Side chain replacements in a minibinder against 8-oxo-dGTP diphosphatase

The target is 8-oxo-dGTP diphosphatase from Pseudomonadota: MTASAPGKRLLLVAAAALVDSDGRVLICQRPEGKQLAGLWEFPGGKVETGETPEACLIRELQEELGIKVSHACLAPFVFASHEYEDFHLLMPVYLVRRWEGQVTAQEHKALAWVKPVKLGDYPMPPADAPLVAWLRDLI

The starting design is a minibinder of 89 residues: SRDGSGRIVEMRIARRGGGNGVPVRLRFSLDSPIEDVFRRIEEALQEHLDFLLENAVQDSEEQKEIVRRIIEQQKEASFRRVREIYARR

Modelled complex:
Amino acid sequence: MTASAPGKRLLLVAAAALVDSDGRVLICQRPEGKQLAGLWEFPGGKVETGETPEACLIRELQEELGIKVSHACLAPFVFASHEYEDFHLLMPVYLVRRWEGQVTAQEHKALAWVKPVKLGDYPMPPADAPLVAWLRDLI
Amino acid sequence: SRDGSGRIVEMRIARRGGGNGVPVRLRFSLDSPIEDVFRRIEEALQEHLDFLLENAVQDSEEQKEIVRRIIEQQKEASFRRVREIYARR
Repeated sequence: MTASAPGKRLLLVAAAALVDSDGRVLICQRPEGKQLAGLWEFPGGKVETGETPEACLIRELQEELGIKVSHACLAPFVFASHEYEDFHLLMPVYLVRRWEGQVTAQEHKALAWVKPVKLGDYPMPPADAPLVAWLRDLI
Repeated sequence: SRDGSGRIVEMRIARRGGGNGVPVRLRFSLDSPIEDVFRRIEEALQEHLDFLLENAVQDSEEQKEIVRRIIEQQKEASFRRVREIYARR
């Protein structure tokens, strides 16, 4: 018995907009050898089976940036929802204004702390690009 | 506002693009009843939730619950922002 698999698979990704005391937002450059290499993105990653978006983000921020963020410091902000050829991306985005540790690039090619009005100077994937306008409206 | 006339506010809530990707942008006058703005936000988010559940239903109940929670979180965040905007009008 075969079952058909109509429609697109949903991909859940959690992302963070880290905002420092000067109102700058952290963006991270994708490493060489990956899809969309060289583009700038907000840190985060795929939500794994059995994991909430918040737990995913806490794990990913430790892995990618070497920082510890408590669940209470993840503030729901917006979500991005983007249709790709083979899947539909749903990406909740959290504002993070407080963390422990020093932000360091563990996996990314480079990091940049950028005023929201300057985010348009950085090329970003289609899913991340709309967040620029929302961040400008907020901060 | 000195005259209380309708200052226009635009809010972005969800995805950008055409079709199922149309961003939810709400333009509303601050003279509008706040309840009307809440209703419009809720309707837009419900429409998007229905779309997502149709695409996620095949995969897992766990994913559906996460999607519902993401939409509810967005509703709560949007309502909070609208309340802040109205409080300062």

The site centers on target strands that display Leu12, Phe79, Leu90 and Pro92. The binder's two helices cover this nonpolar surface with Leu45, Leu52, Ile66, Val67, Ile70 and Ile71. Charged pairs flank it, joining binder Arg69 to target Glu54 and binder Arg12 to target Asp137. All structures and binding effects here are computed, and none has been tested by experiment. Each mutant is made from, and compared with, the current lead, which at first is the starting design.

Following replacement of arginine 16 with asparagine in its first strand, the binder is predicted to hold the target about as tightly as before. Arg16 has no steady partner, and the shorter, neutral Asn16 only grazes target Ser81, so little is lost or gained. The starting design remains the lead.

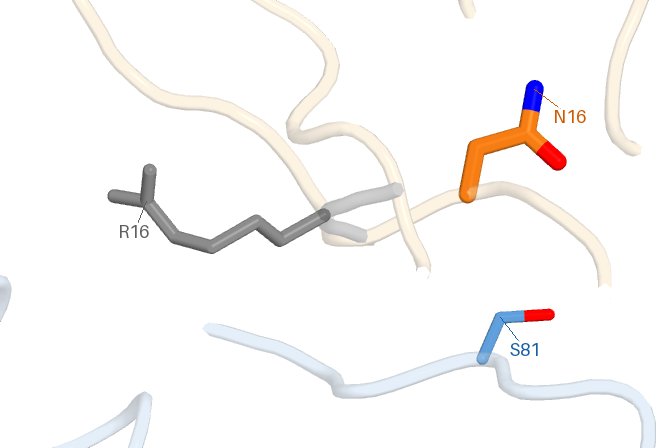
Arginine 16 to asparagine near target Ser81, with the old binder laid onto the new pose, the old side chain gray, the new one orange and the target blue. The close-ups each come from a single predicted structure, whose polar contacts are dashed; some don't hold up in repeat predictions, and the text doesn't count them.

Per the model, arginine 15 to glutamate probably does not alter affinity. In the binder's first strand, Arg15 only brushes target Phe79, Ser81 and Trp134. Glu15 pairs its backbone with target Phe79 and Ser81, rests against Ala80 and Pro130, and hydrogen bonds to Trp134, while binder Gly17 gains backbone bonds to target Ser81 and Glu83. The contacts do not explain why this richer network brings no benefit. The replacement is set aside.

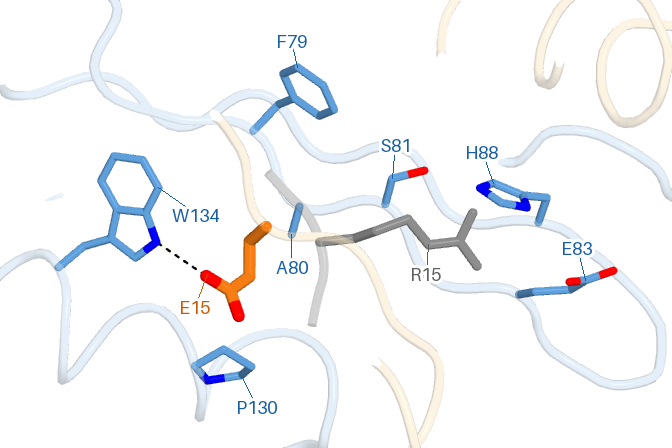
Arginine 15 to glutamate, with target Phe79, Ala80, Ser81, Pro130 and Trp134.

For glutamate 62 to valine with glutamine 73 to phenylalanine, the predicted change in binding is a large decrease. Both sit in the binder's second helix. Glu62 hydrogen bonds to the backbone of target Gly50, whereas Val62 finds no lasting partner. Phe73 keeps the glutamine's packing against target Pro76 but cannot reproduce its hydrogen bond to target Glu54. Losing these polar links plausibly causes the decline, though their shares cannot be separated. Neither replacement is kept.

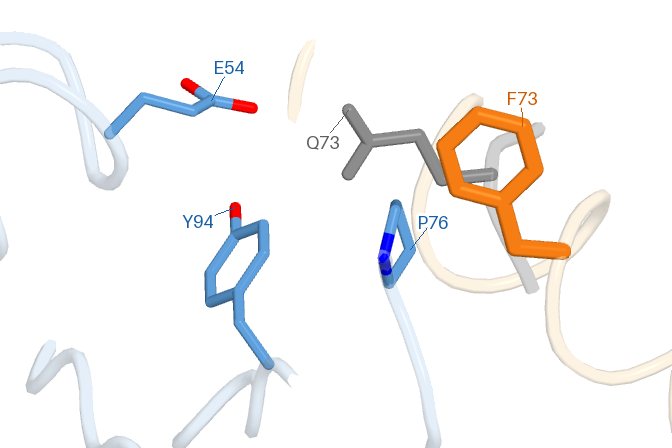
Glutamine 73 to phenylalanine, with target Glu54, Pro76 and Tyr94.

Glutamine 58 to isoleucine is worth a look, because it improves predicted binding. In the loop between the binder's helices, Gln58 merely skims target Pro6, while Ile58 settles against target Leu10. Neighboring binder Val57 gains packing with target Gly7 and Lys8 and a backbone hydrogen bond to Lys8. A branched nonpolar side chain appears to anchor the loop, even though binder Phe51 loosens from target His88 and binder Glu62 loses its bond to target Gly50. This mutant becomes the current lead.

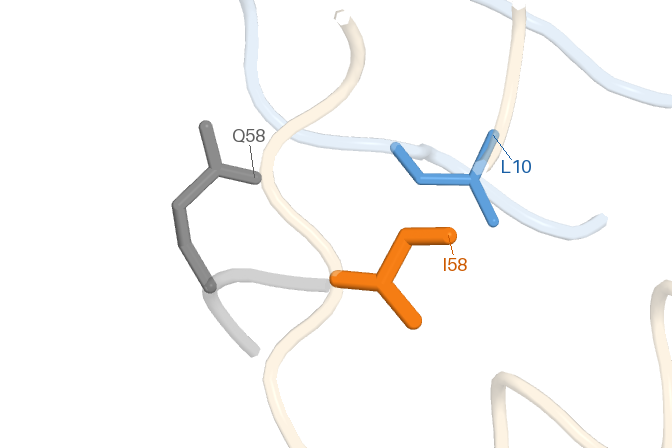
Glutamine 58 to isoleucine beside target Leu10, with the old binder laid onto the new pose.

The asparagine 20 to histidine mutant shows no gain and no loss in predicted binding. On the binder's second strand, a faint contact with target His82 gives way to a faint one with target Glu83. The ring seems to find no better purchase than the amide, and Asn20 stays.

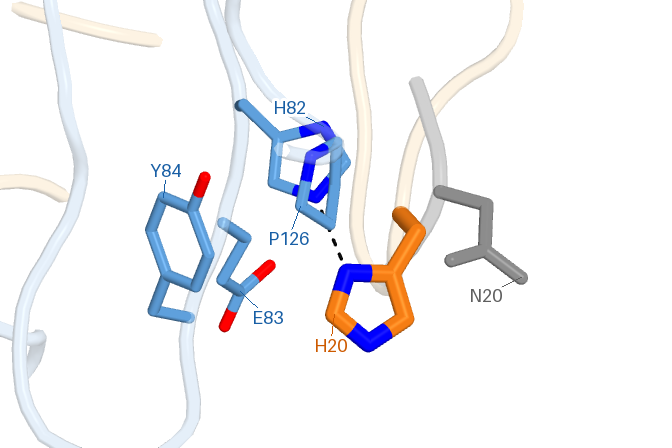
Asparagine 20 to histidine, with target His82, Glu83, Tyr84 and Pro126.

With alanine 14 to proline, the modeled interface is likely as good as that of the current lead. This residue of the binder's first strand keeps its packing against target Phe79 and now also reaches target Trp134. Proline lacks a backbone NH and often fits strands poorly, which may offset the added contact. The lead is unchanged.

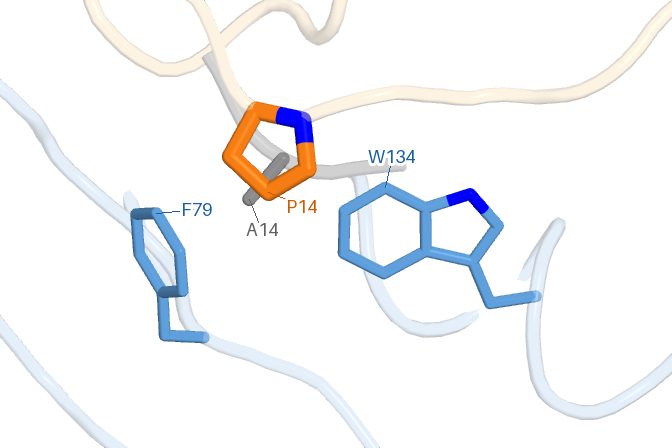
Alanine 14 to proline, with target Phe79 and Trp134.

Following arginine 12 to tyrosine and valine 57 to glutamate, the binder is expected to bind about as tightly as the current lead. On the first strand, Tyr12 gives up the salt bridge to target Asp137 but lies against target Ala133 as well as Trp134. In the loop, Glu57 loses valine's packing with target Gly7 and Lys8 yet retains the backbone bonds to Lys8 and Leu10. Binder Arg15 also gains a hydrogen bond to target His82. These changes may cancel, and neither replacement is carried forward.

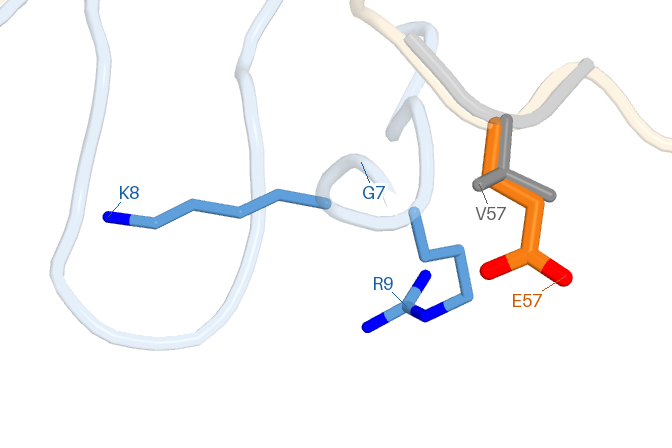
Valine 57 to glutamate, with target Gly7, Lys8 and Arg9.

According to the model, arginine 16 to asparagine, now made alongside Ile58, probably leaves affinity where it is. Both side chains make only glancing contact with target Ser81, which again suggests that this binder position contributes little. Arg16 stays.

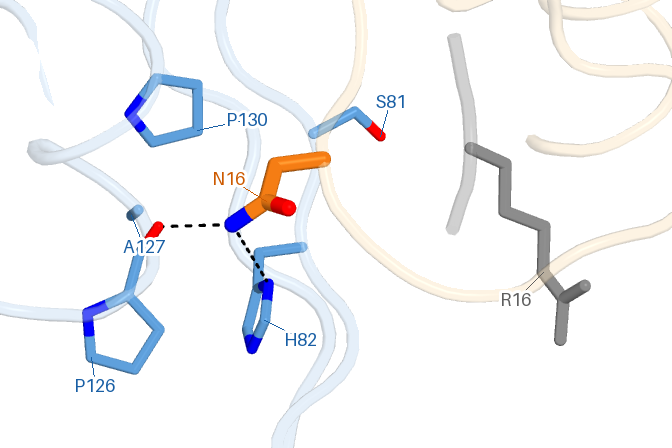
Arginine 16 to asparagine near target Ser81, His82 and Pro130, with the old binder laid onto the new pose.

For arginine 80 to tyrosine, the computed change in binding is essentially none. Arg80, in the binder's second helix, just reaches target Pro76, and Tyr80 makes no consistent contact. There is apparently little here to lose, and the lead stands.

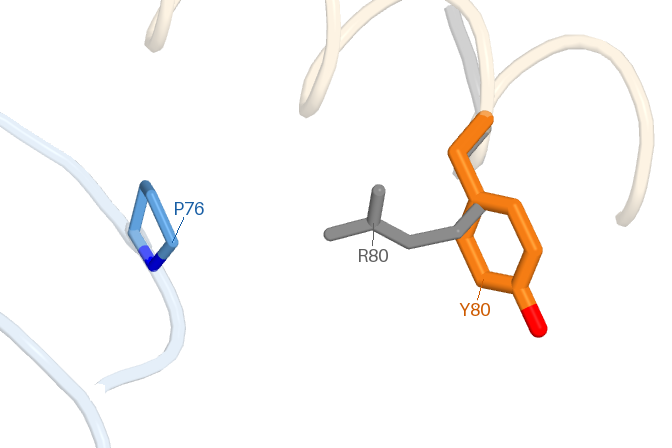
Arginine 80 to tyrosine, with target Pro76.

Aspartate 59 to alanine with isoleucine 70 to serine is worth a look, because the pair impairs predicted binding. Asp59 in the binder's loop forms a salt bridge with target Arg9, which alanine cannot do. Ile70 in the second helix fits against target Phe79, Leu90 and Pro92, whereas the small, polar Ser70 scarcely reaches Phe79 and Pro92. Either the missing charge or the underfilled nonpolar patch could account for the loss. Both replacements are discarded.

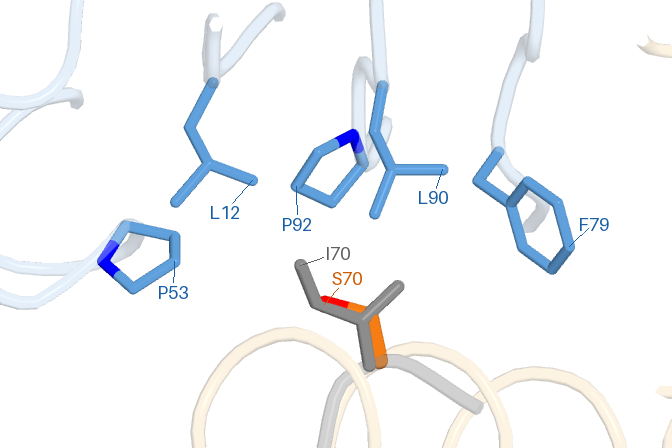
Isoleucine 70 to serine, with target Leu12, Pro53, Phe79, Leu90 and Pro92.

The glycine 17 to lysine mutant is a keeper, predicted to bind the target better. Its own contacts do not explain this: Gly17, in the binder's first strand, lightly touches target Ser81 and Glu83, and Lys17 has no steady partner. Elsewhere, binder Arg12 gains a hydrogen bond to the backbone of target Ala133 and packing with target Asp137, and binder Asn20 settles against target His82. Replacing a flexible glycine may steady the strands. The current lead now carries Lys17 and Ile58.

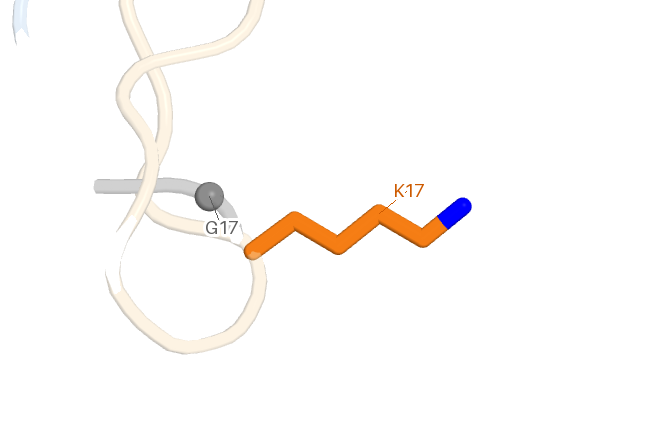
Glycine 17 to lysine, with no target residue close enough to be drawn.

With valine 57 to isoleucine and valine 67 to alanine, the modeled interface is likely on a par with the current lead's. In the binder's loop, Ile57 keeps the backbone bonds and extends its packing to target Arg9, while in the second helix the smaller Ala67 nearly loses touch with target Leu90. Binder Glu62 regains its bond to target Gly50, and binder Arg12 loses its bond to target Ala133. The trade seems even, and neither replacement is kept.

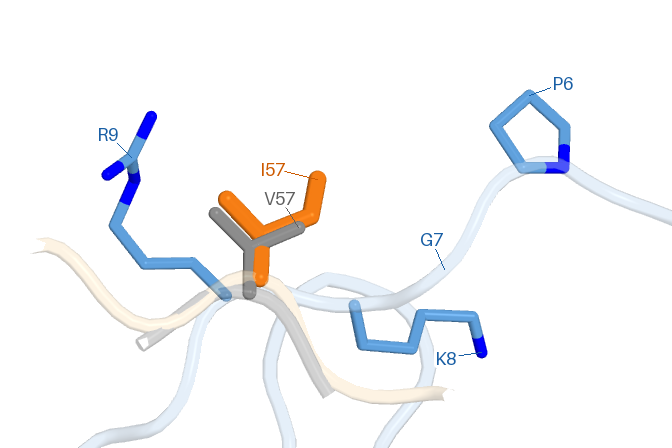
Valine 57 to isoleucine, with target Pro6, Gly7, Lys8 and Arg9.

Following phenylalanine 51 to threonine and asparagine 55 to tyrosine, the binder is predicted to bind less tightly. Both lie in its first helix. Thr51 loses a marginal contact with target His88, and Tyr55, like Asn55, only brushes target Gly7 and Lys8. Such small changes do not explain the result, although threonine's poor fit to helices might contribute. The lead is unchanged.

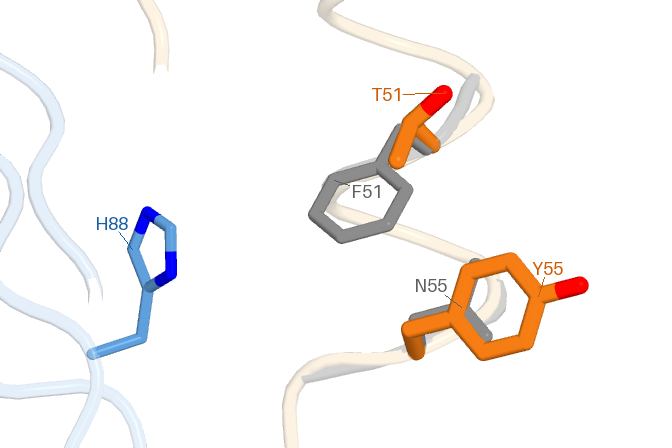
Phenylalanine 51 to threonine and asparagine 55 to tyrosine, with target His88.

Per the model, alanine 56 to glycine with glutamine 74 to methionine probably lowers affinity. In the binder's loop, Ala56 rests on target Leu10, while Gly56 only grazes target Lys8. In the second helix, Met74 retains packing with target Val78 and Phe79 and adds Pro92, but forfeits glutamine's hydrogen bond to the Phe79 backbone. Binder Ile70 shifts from target Phe79 and Leu90 to Pro53, and binder Arg12 loses packing with target Asp137. A new bond from binder Gln73 to target Tyr94 apparently cannot compensate. The pair is dropped.

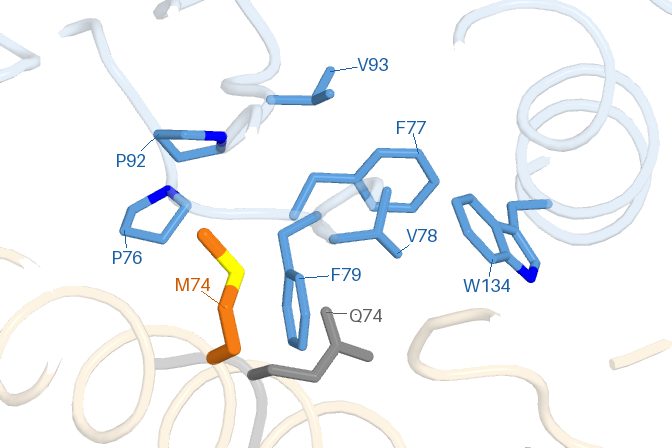
Glutamine 74 to methionine, with target Val78, Phe79, Pro92 and their neighbors.

For glycine 19 to arginine with glutamine 74 to isoleucine, the predicted change in binding is a decrease. Gly19, in the loop between the binder's strands, skims target Ser81, Glu83 and His88, whereas Arg19 holds no contact. Ile74 lies along target Pro76 through Phe79 but lacks the hydrogen bond to the Phe79 backbone. Binder Asn20 also releases target His82 and Glu83, and binder Arg12 loses its bond to target Ala133. Both mutants lacking Gln74 suggest that its amide matters, but neither isolates it. The lead stands.

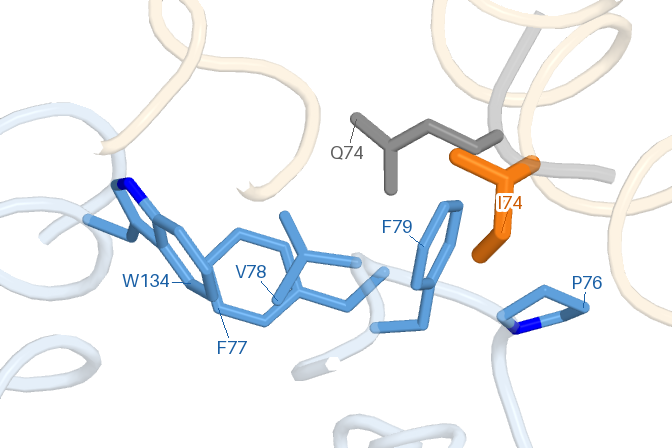
Glutamine 74 to isoleucine, with target Pro76, Phe77, Val78, Phe79 and Trp134.

Isoleucine 13 to phenylalanine deserves a look, because it weakens predicted binding. On the binder's first strand, Phe13 leans on target Trp134, which Ile13 hardly reaches. However, binder Arg12 loses its bond to target Ala133 and its packing with Asp137, and binder Asn20 loses packing with target His82. The bulky ring may gain its contact by displacing the strands. Ile13 stays.

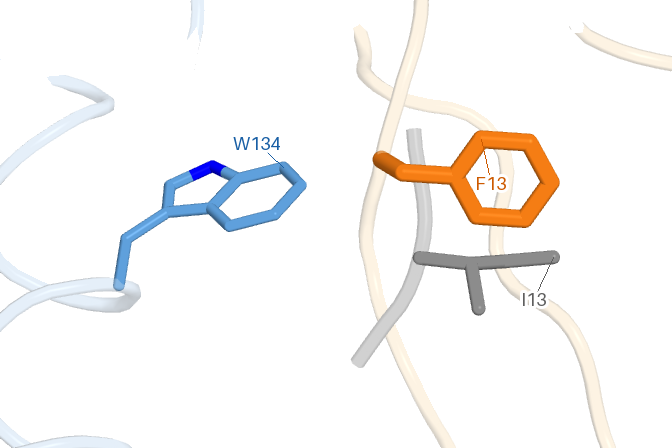
Isoleucine 13 to phenylalanine, with target Trp134.

The mutant combining arginine 12 to histidine and alanine 14 to leucine is one to keep, with better predicted binding. On the binder's first strand, His12 preserves the packing with target Ala133, Trp134 and Asp137 and the bond to the Ala133 backbone. It exchanges the Asp137 salt bridge for a hydrogen bond, and its backbone bonds to Trp134 and Asp137. Leu14 spans target Phe79 and Trp134, where alanine meets only Phe79, and binder Pro23 gains packing with target Ala133. A closer fit around this target helix is a reasonable explanation, but neither replacement can be credited alone, especially as Pro14 reaches Trp134 without benefit. This mutant becomes the lead.

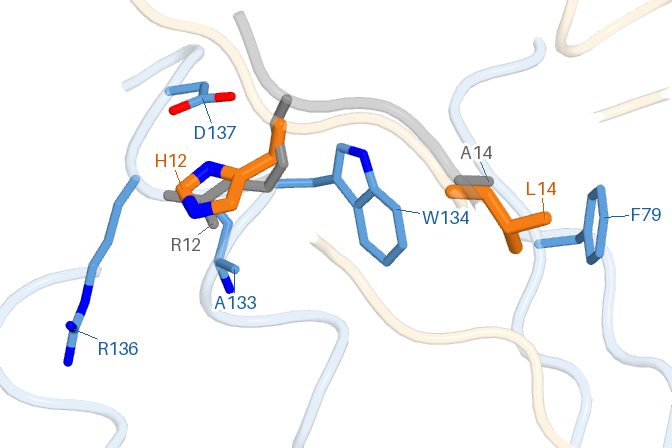
Arginine 12 to histidine and alanine 14 to leucine, with target Phe79, Ala133, Trp134, Arg136 and Asp137.

The best design of the series carries His12, Leu14, Lys17 and Ile58. Its interface is modeled with confidence, and it is predicted to bind far better than the starting design.

Its sequence is: SRDGSGRIVEMHILRRKGGNGVPVRLRFSLDSPIEDVFRRIEEALQEHLDFLLENAVIDSEEQKEIVRRIIEQQKEASFRRVREIYARR

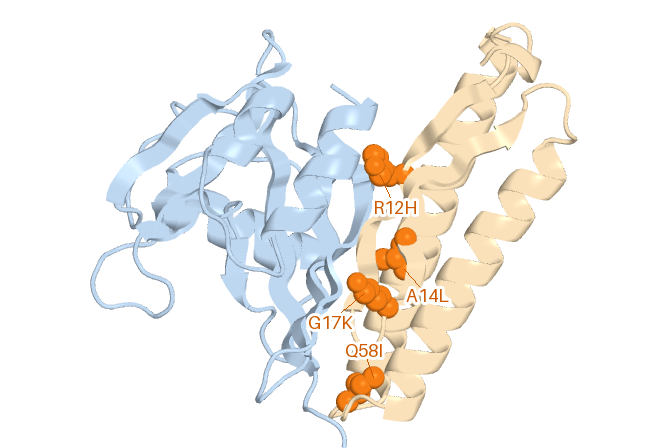
The whole final complex, with the target pale blue, the binder pale orange and the side chains that differ from the start as orange spheres.

For this target, the predictions favor a nonpolar center bordered by specific polar contacts. Binder Leu45, Leu52, Ile66, Ile70 and Ile71 cover the surface around target Leu12, Phe79, Leu90 and Pro92. Around them, the preferred designs keep binder His48 bonded to target Ser81, Arg69 and Gln73 paired with target Glu54, and Gln74 bonded to the backbone of target Phe79.

On one flank, the models favor a binder loop with backbone pairing at position 57, nonpolar Ala56 and Ile58 against target Leu10, and an acidic residue at 59 facing target Arg9. On the other, they favor binder His12 together with Leu14, combining hydrogen bonds and aliphatic packing around target Trp134, and lysine over glycine at binder position 17.

The predictions argue against a bulky ring at binder position 13. With less certainty, since these replacements come in pairs, they disfavor a small polar residue at 70, nonpolar substitutes for the glutamines at 73 and 74, and threonine at 51 combined with tyrosine at 55. An added contact is no guarantee of better predicted binding, so each replacement is best judged by what happens across the whole interface.